Q: How does a nanobody grip a site where aromatic and small nonpolar side chains lie among glutamate, lysine and arginine? It has to cover the greasy parts without leaving polar groups buried and unpaired. The target is a bacterial plasmid stabilization protein.

Target sequence: MYAVKWTETATGLLEAISDKRVQRGIYARAGQLAHSPEDQGKPLVSELAGFRSVRAAGQKYRIVYRVQRQDVIVVVVAVGRRKHGDAADIYALARRLLKQRLVPVPTQRAKK

Starting nanobody: EVQLVESGGGLVQAGGSLRLSCAASGFTFEFYDMGWYRQAPGKQRVVVASILMHGSTTYANSVKGRFTISRDNAKNTVYLQMNSLKPEDTAVYYCARETLLGNSLRPSWGQGTQVTVSS

A: Every structure and outcome here is computed, with no experiment behind it. Numbering runs sequentially along each chain, not by an antibody scheme, and residues are the binder's unless called the target's. Initially, CDR1 lies around target E15 and Y27, CDR2 meets the target strand from A3 to W6 and the neighbouring helix, and CDR3 reaches target T7, E8 and V105. Each round modifies the parent sequence, the best design so far.

Q: What happens with L52V and H54I?

A: L52 rests against target A3 and K5, while H54 sits among target V4, Y27, A30 and G31 and hydrogen-bonds to target W6. Predicted binding is greatly reduced, and no reliable complex emerges. Isoleucine cannot supply that hydrogen bond, though either replacement could be responsible.

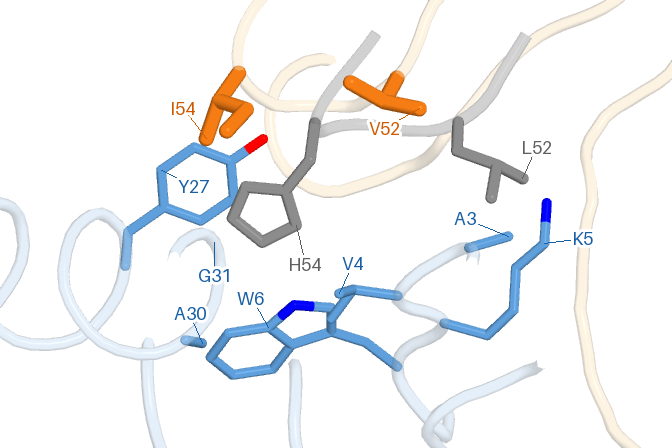
H54I and L52V near target A3, K5, W6 and Y27, with old side chains gray, new ones orange and target residues blue. In every panel, a dashed line is a polar contact in that particular model; some don't hold up in repeat predictions, and the text doesn't count them.

Q: And G102N with N103G?

A: G102 grazes target V103 and P104, and N103 hydrogen-bonds to the backbone of target V105. The modelled interface deteriorates. Neither new residue holds a contact, and D33 loses its salt bridge to target K5. Moving the glycine may change how the loop bends.

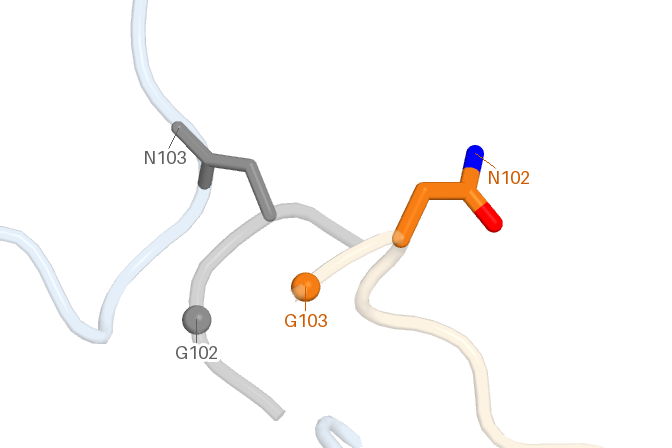
N103G and G102N, with the old binder laid onto the new pose.

Q: What about S56T with N103D?

A: S56 lightly touches target A3, and N103 has its bond to target V105. Predicted binding is improved, making this the parent sequence. T56 still only brushes target A3, D103 has no stable partner, and L100 loses its packing against target T7. The contacts do not explain the gain.

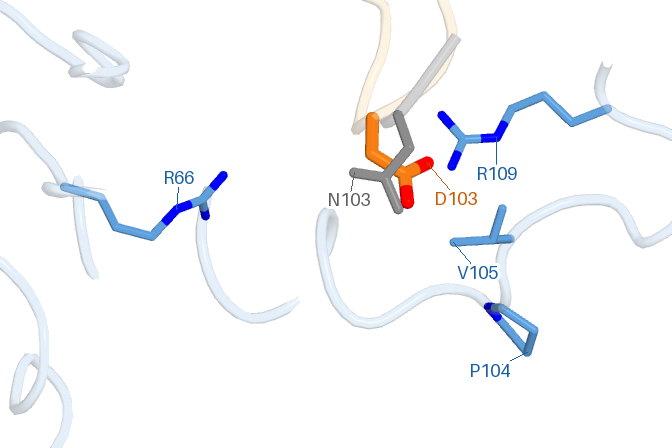
N103D with target R66, P104, V105 and R109.

Q: How do Y32T and T99H fare?

A: Y32 lies against target T11 and E15, hydrogen-bonding to the latter, while T99 skims target E8. The pair is predicted to diminish binding sharply, leaving the nanobody's placement uncertain. Threonine may be too short to stand in for tyrosine, but this round cannot separate the two effects.

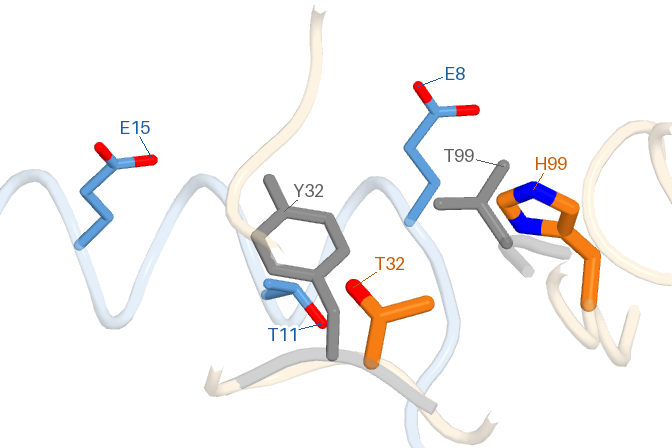
Y32T and T99H with target E8, T11 and E15.

Q: What do H54L and S104T do?

A: H54 bonds to target W6, whereas S104 has no lasting contact. This is a far poorer predicted binder, with no dependable docking geometry. Suspicion falls on losing the histidine, given its contacts.

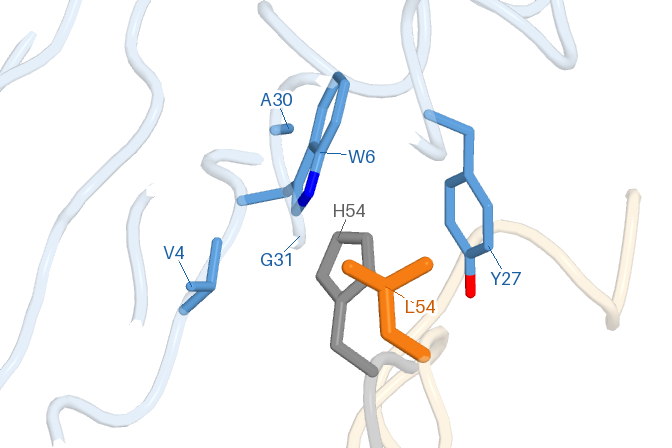
H54L among target V4, W6, Y27, A30 and G31.

Q: And H54L alone?

A: Only the residue nestled by target W6 and Y27 changes. Predicted binding is again greatly reduced, and the complex is undefined, so H54L suffices for the loss. The spot probably needs histidine's flat ring and hydrogen-bonding nitrogens, both of which leucine lacks.

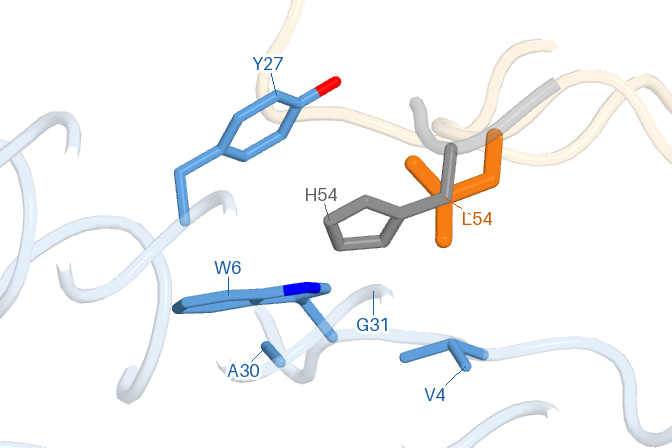
H54L beside target W6 and Y27.

Q: What follows from H54A with L101I?

A: H54 occupies that same niche, and L101 just reaches target E8. The variant is expected to be a much weaker binder, with no trustworthy contacts. Alanine presumably gives up both packing and the hydrogen bond, although L101I may contribute.

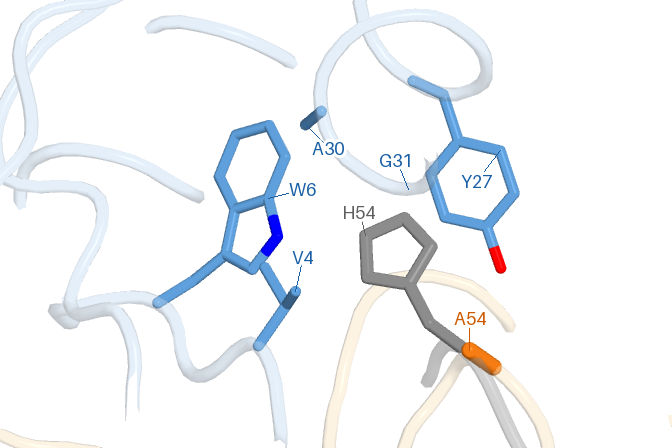
H54A with target V4, W6, Y27, A30 and G31.

Q: How about T56F and D103M?

A: T56 brushes target A3, and D103 holds no contact. The modelled interface deteriorates severely, with no settled arrangement. Lost contacts cannot account for this; the added nonpolar bulk might disturb either loop.

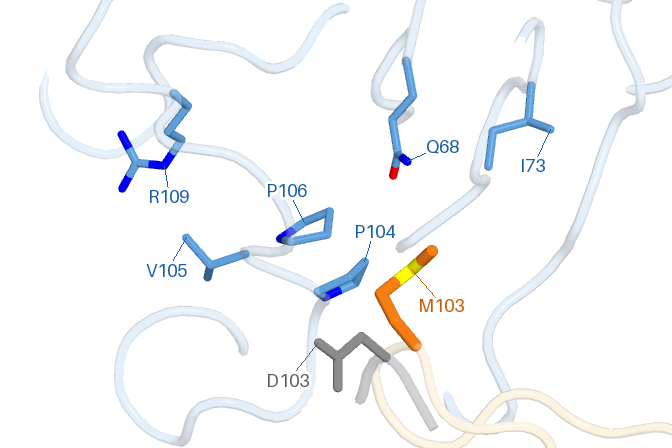
D103M near target Q68, I73, V105 and R109.

Q: What comes of E30L with F31Y?

A: E30 forms a salt bridge with target R24, and F31 lies against target L14, E15, Q23 and Y27. The pair is predicted to boost binding and joins the parent sequence. L30 now presses against target R24 and Y27. Y31 keeps the ring's contacts, adds target R24 and hydrogen-bonds to target Q23, while T28 loses its packing against target E15. The extra nonpolar contact and new bond plausibly outweigh the salt bridge, though the credit cannot be divided.

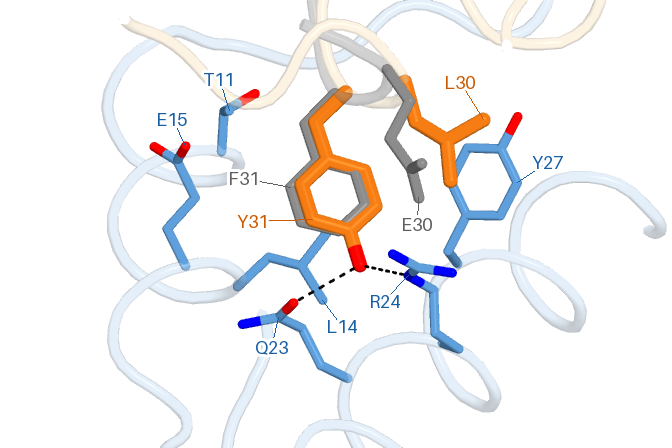
F31Y and E30L with target L14, E15, Q23, R24 and Y27.

Q: And Y32H with T56A?

A: Y32 meets target T11 and bonds to target E15, and T56 by now rests on target A3. Predicted binding is essentially unchanged, so the parent sequence stays. H32 only grazes the tyrosine's partners, and A56 still contacts target A3. The tyrosine's hydrogen bond seems dispensable in this combination.

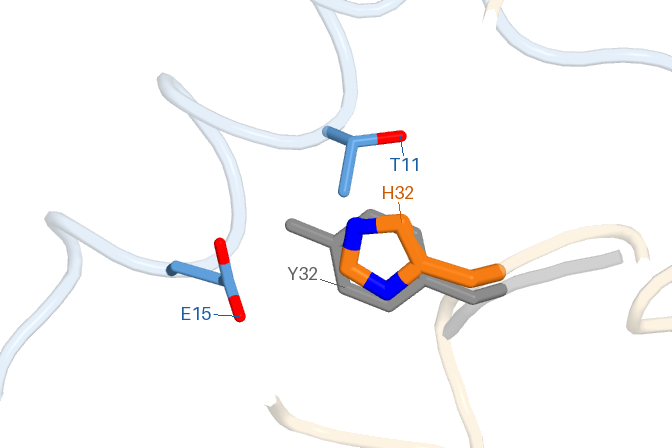
Y32H beside target T11 and E15.

Q: What is the effect of L30I and Y31F?

A: L30 and Y31 both touch target R24 and Y27, and Y31 bonds to target Q23. The result is a poorer predicted binder. I30 makes only glancing contact, and F31 loses the hydrogen bond and the packing against target E15 and R24. Leucine's shape, tyrosine's hydroxyl or both appear to matter.

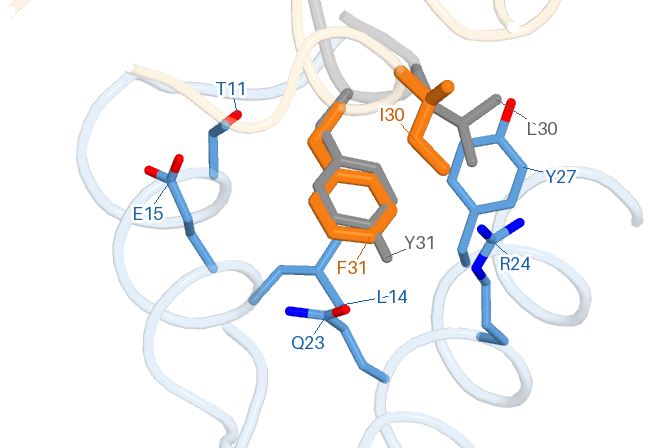
Y31F and L30I with target E15, Q23, R24 and Y27.

Q: What about L30K with M53Y?

A: L30 covers target R24 and Y27. M53 lies against target W6 and Y27, with a backbone hydrogen bond to the latter. Predicted binding is drastically reduced, and no convincing complex forms. Lysine may be repelled by the arginine, or a rigid tyrosine may not fit where flexible methionine does.

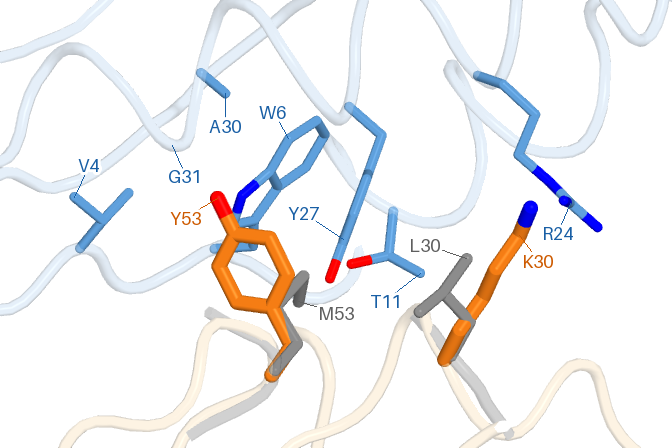
M53Y and L30K laid onto the earlier design's pose, near target W6, R24 and Y27.

Q: And H54L combined with L101G?

A: H54 retains its bond to target W6, and L101 skims target E8. This is a much poorer predicted binder that cannot be reliably placed. H54L already had that effect alone, so the round says little about glycine.

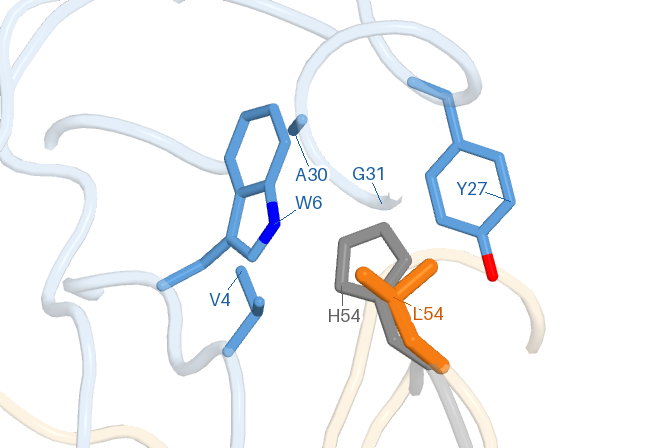
H54L surrounded by target V4, W6, Y27, A30 and G31.

Q: What does L100P do?

A: L100 contacts target T7 in this parent sequence, and its backbone hydrogen-bonds to that of target E8. Proline is predicted to diminish binding severely, leaving no clear binding mode. It has no amide hydrogen and restricts the backbone, so it probably disrupts that pairing.

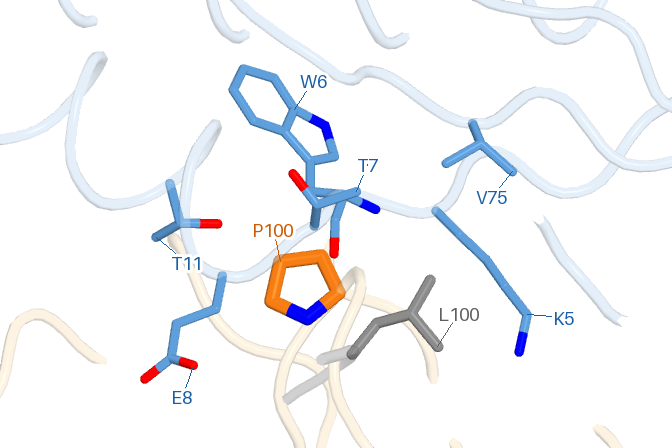
L100P laid onto the earlier design's pose, near target K5, T7 and E8.

Q: How does T99N fare?

A: T99 makes only slight contact with target E8. The modelled interface deteriorates greatly, and the docking becomes uncertain. So small a contact hardly explains this; threonine's branched side chain may help shape the loop beside L100.

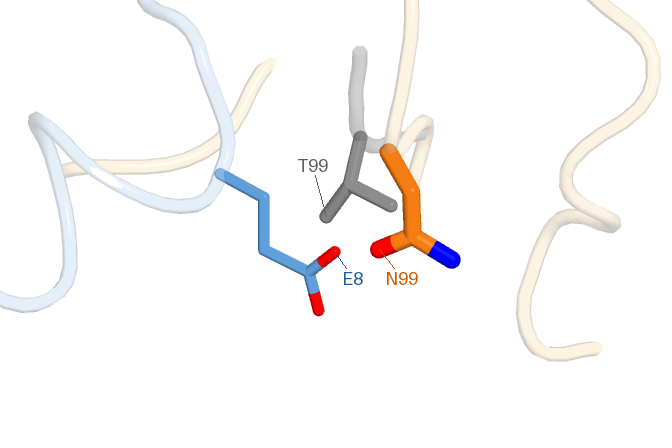
T99N laid onto the earlier design's pose, beside target E8.

Q: And Y32V?

A: Y32 touches target T11 and bonds to target E15. The variant is expected to be a far weaker binder, without a credible bound position. Since the histidine variant is tolerated and the threonine and valine variants are not, a flat ring may matter more than the hydrogen bond.

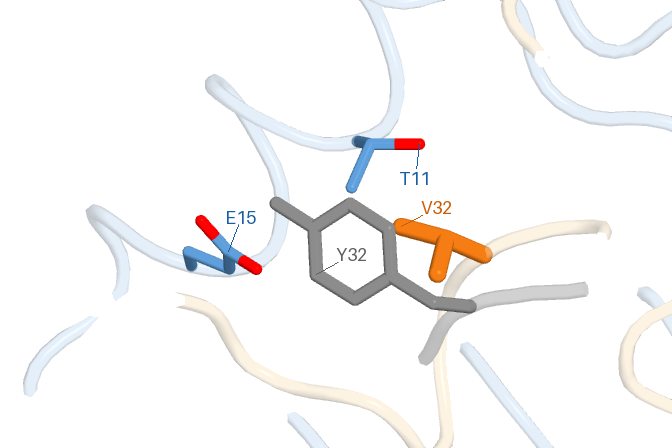
Y32V with target T11 and E15.

Q: What happens with P107V?

A: P107, in CDR3, has no persistent contact with the target. Predicted binding is improved, and the replacement enters the parent sequence. V107 has no steady partner either, but D33 regains its salt bridge to target K5. Removing proline may let the loop settle more favorably.

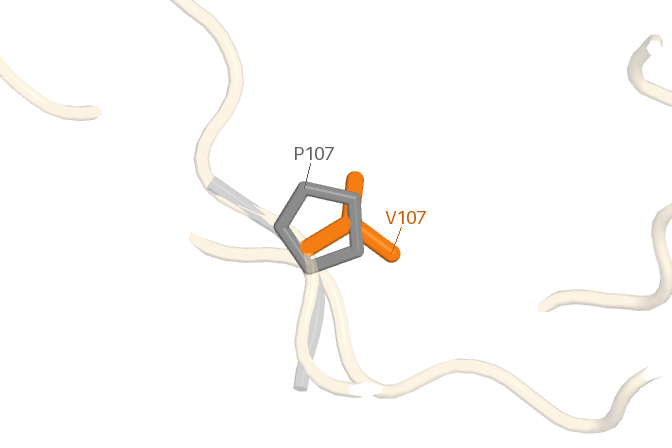
P107V, with no target residue close enough to draw.

Q: What about G102H with D103Y?

A: Here G102 grazes target R101, and D103 brushes target V105 and T107. Predicted binding is about the same, so neither is kept. H102 leans on target R101 and L101 on target E8, while Y103 finds no stable partner. Extra contact here apparently brings little net benefit.

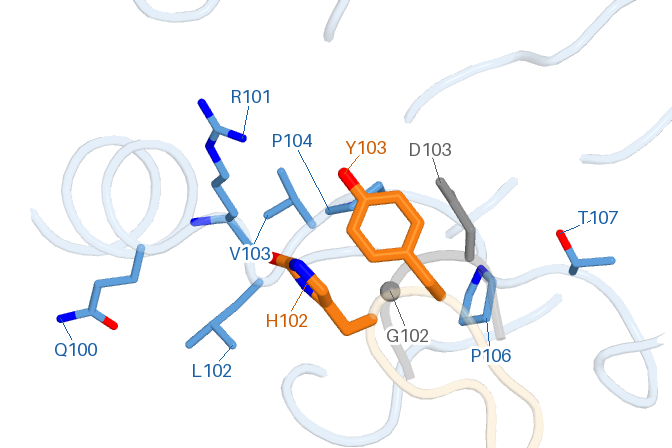
G102H and D103Y near target R101, V103, P104 and T107.

Q: And H54L with D103L?

A: H54 sits by target W6 and Y27, and D103 lightly meets target V105 and T107. Predicted binding is sharply reduced, with no well-defined complex. Losing the histidine is probably enough to explain it.

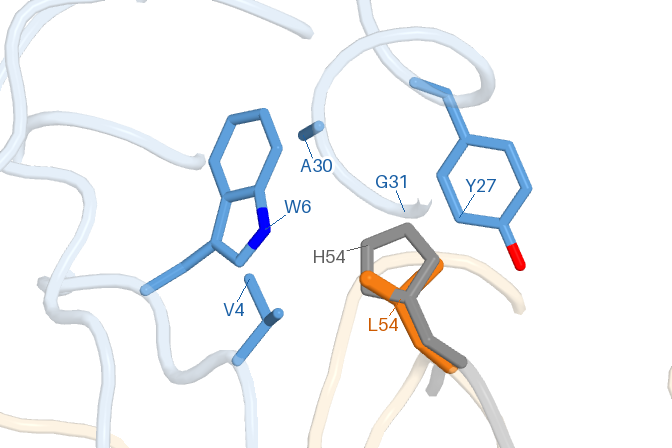
H54L against target V4, W6, Y27, A30 and G31.

Q: Which design comes out best overall?

A: The one carrying E30L, F31Y, S56T, N103D and P107V. It is a far better predicted binder than the start, with a confidently modelled interface.

Its sequence: EVQLVESGGGLVQAGGSLRLSCAASGFTFLYYDMGWYRQAPGKQRVVVASILMHGTTTYANSVKGRFTISRDNAKNTVYLQMNSLKPEDTAVYYCARETLLGDSLRVSWGQGTQVTVSS

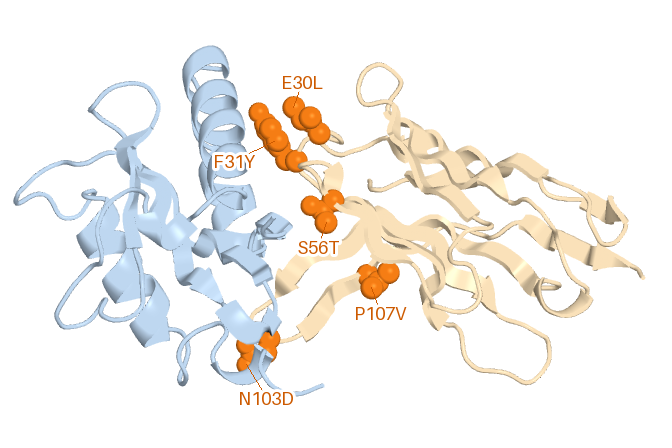
The final complex, with the target pale blue, the binder pale orange and side chains that differ from the start as orange spheres.

Q: So what does this target want from a binder?

A: The predictions favor nonpolar packing with well-placed polar partners. In CDR2, that means histidine at 54, bonded to target W6, beside flexible M53. In CDR1, they favor leucine at 30 with tyrosine at 31, covering target R24 and Y27 and bonding to target Q23, plus a ring at 32. T28 bonds to target E15, while D33 and R106 pair with the charges of target K5 and E8.

In CDR3, they favor threonine at 99, a backbone at 100 free to pair with target E8, and valine over proline at 107. They argue against aliphatic residues at 54, small branched ones at 32, asparagine at 99 and proline at 100. L30K with M53Y and T56F with D103M are also strongly disfavored, though only as pairs.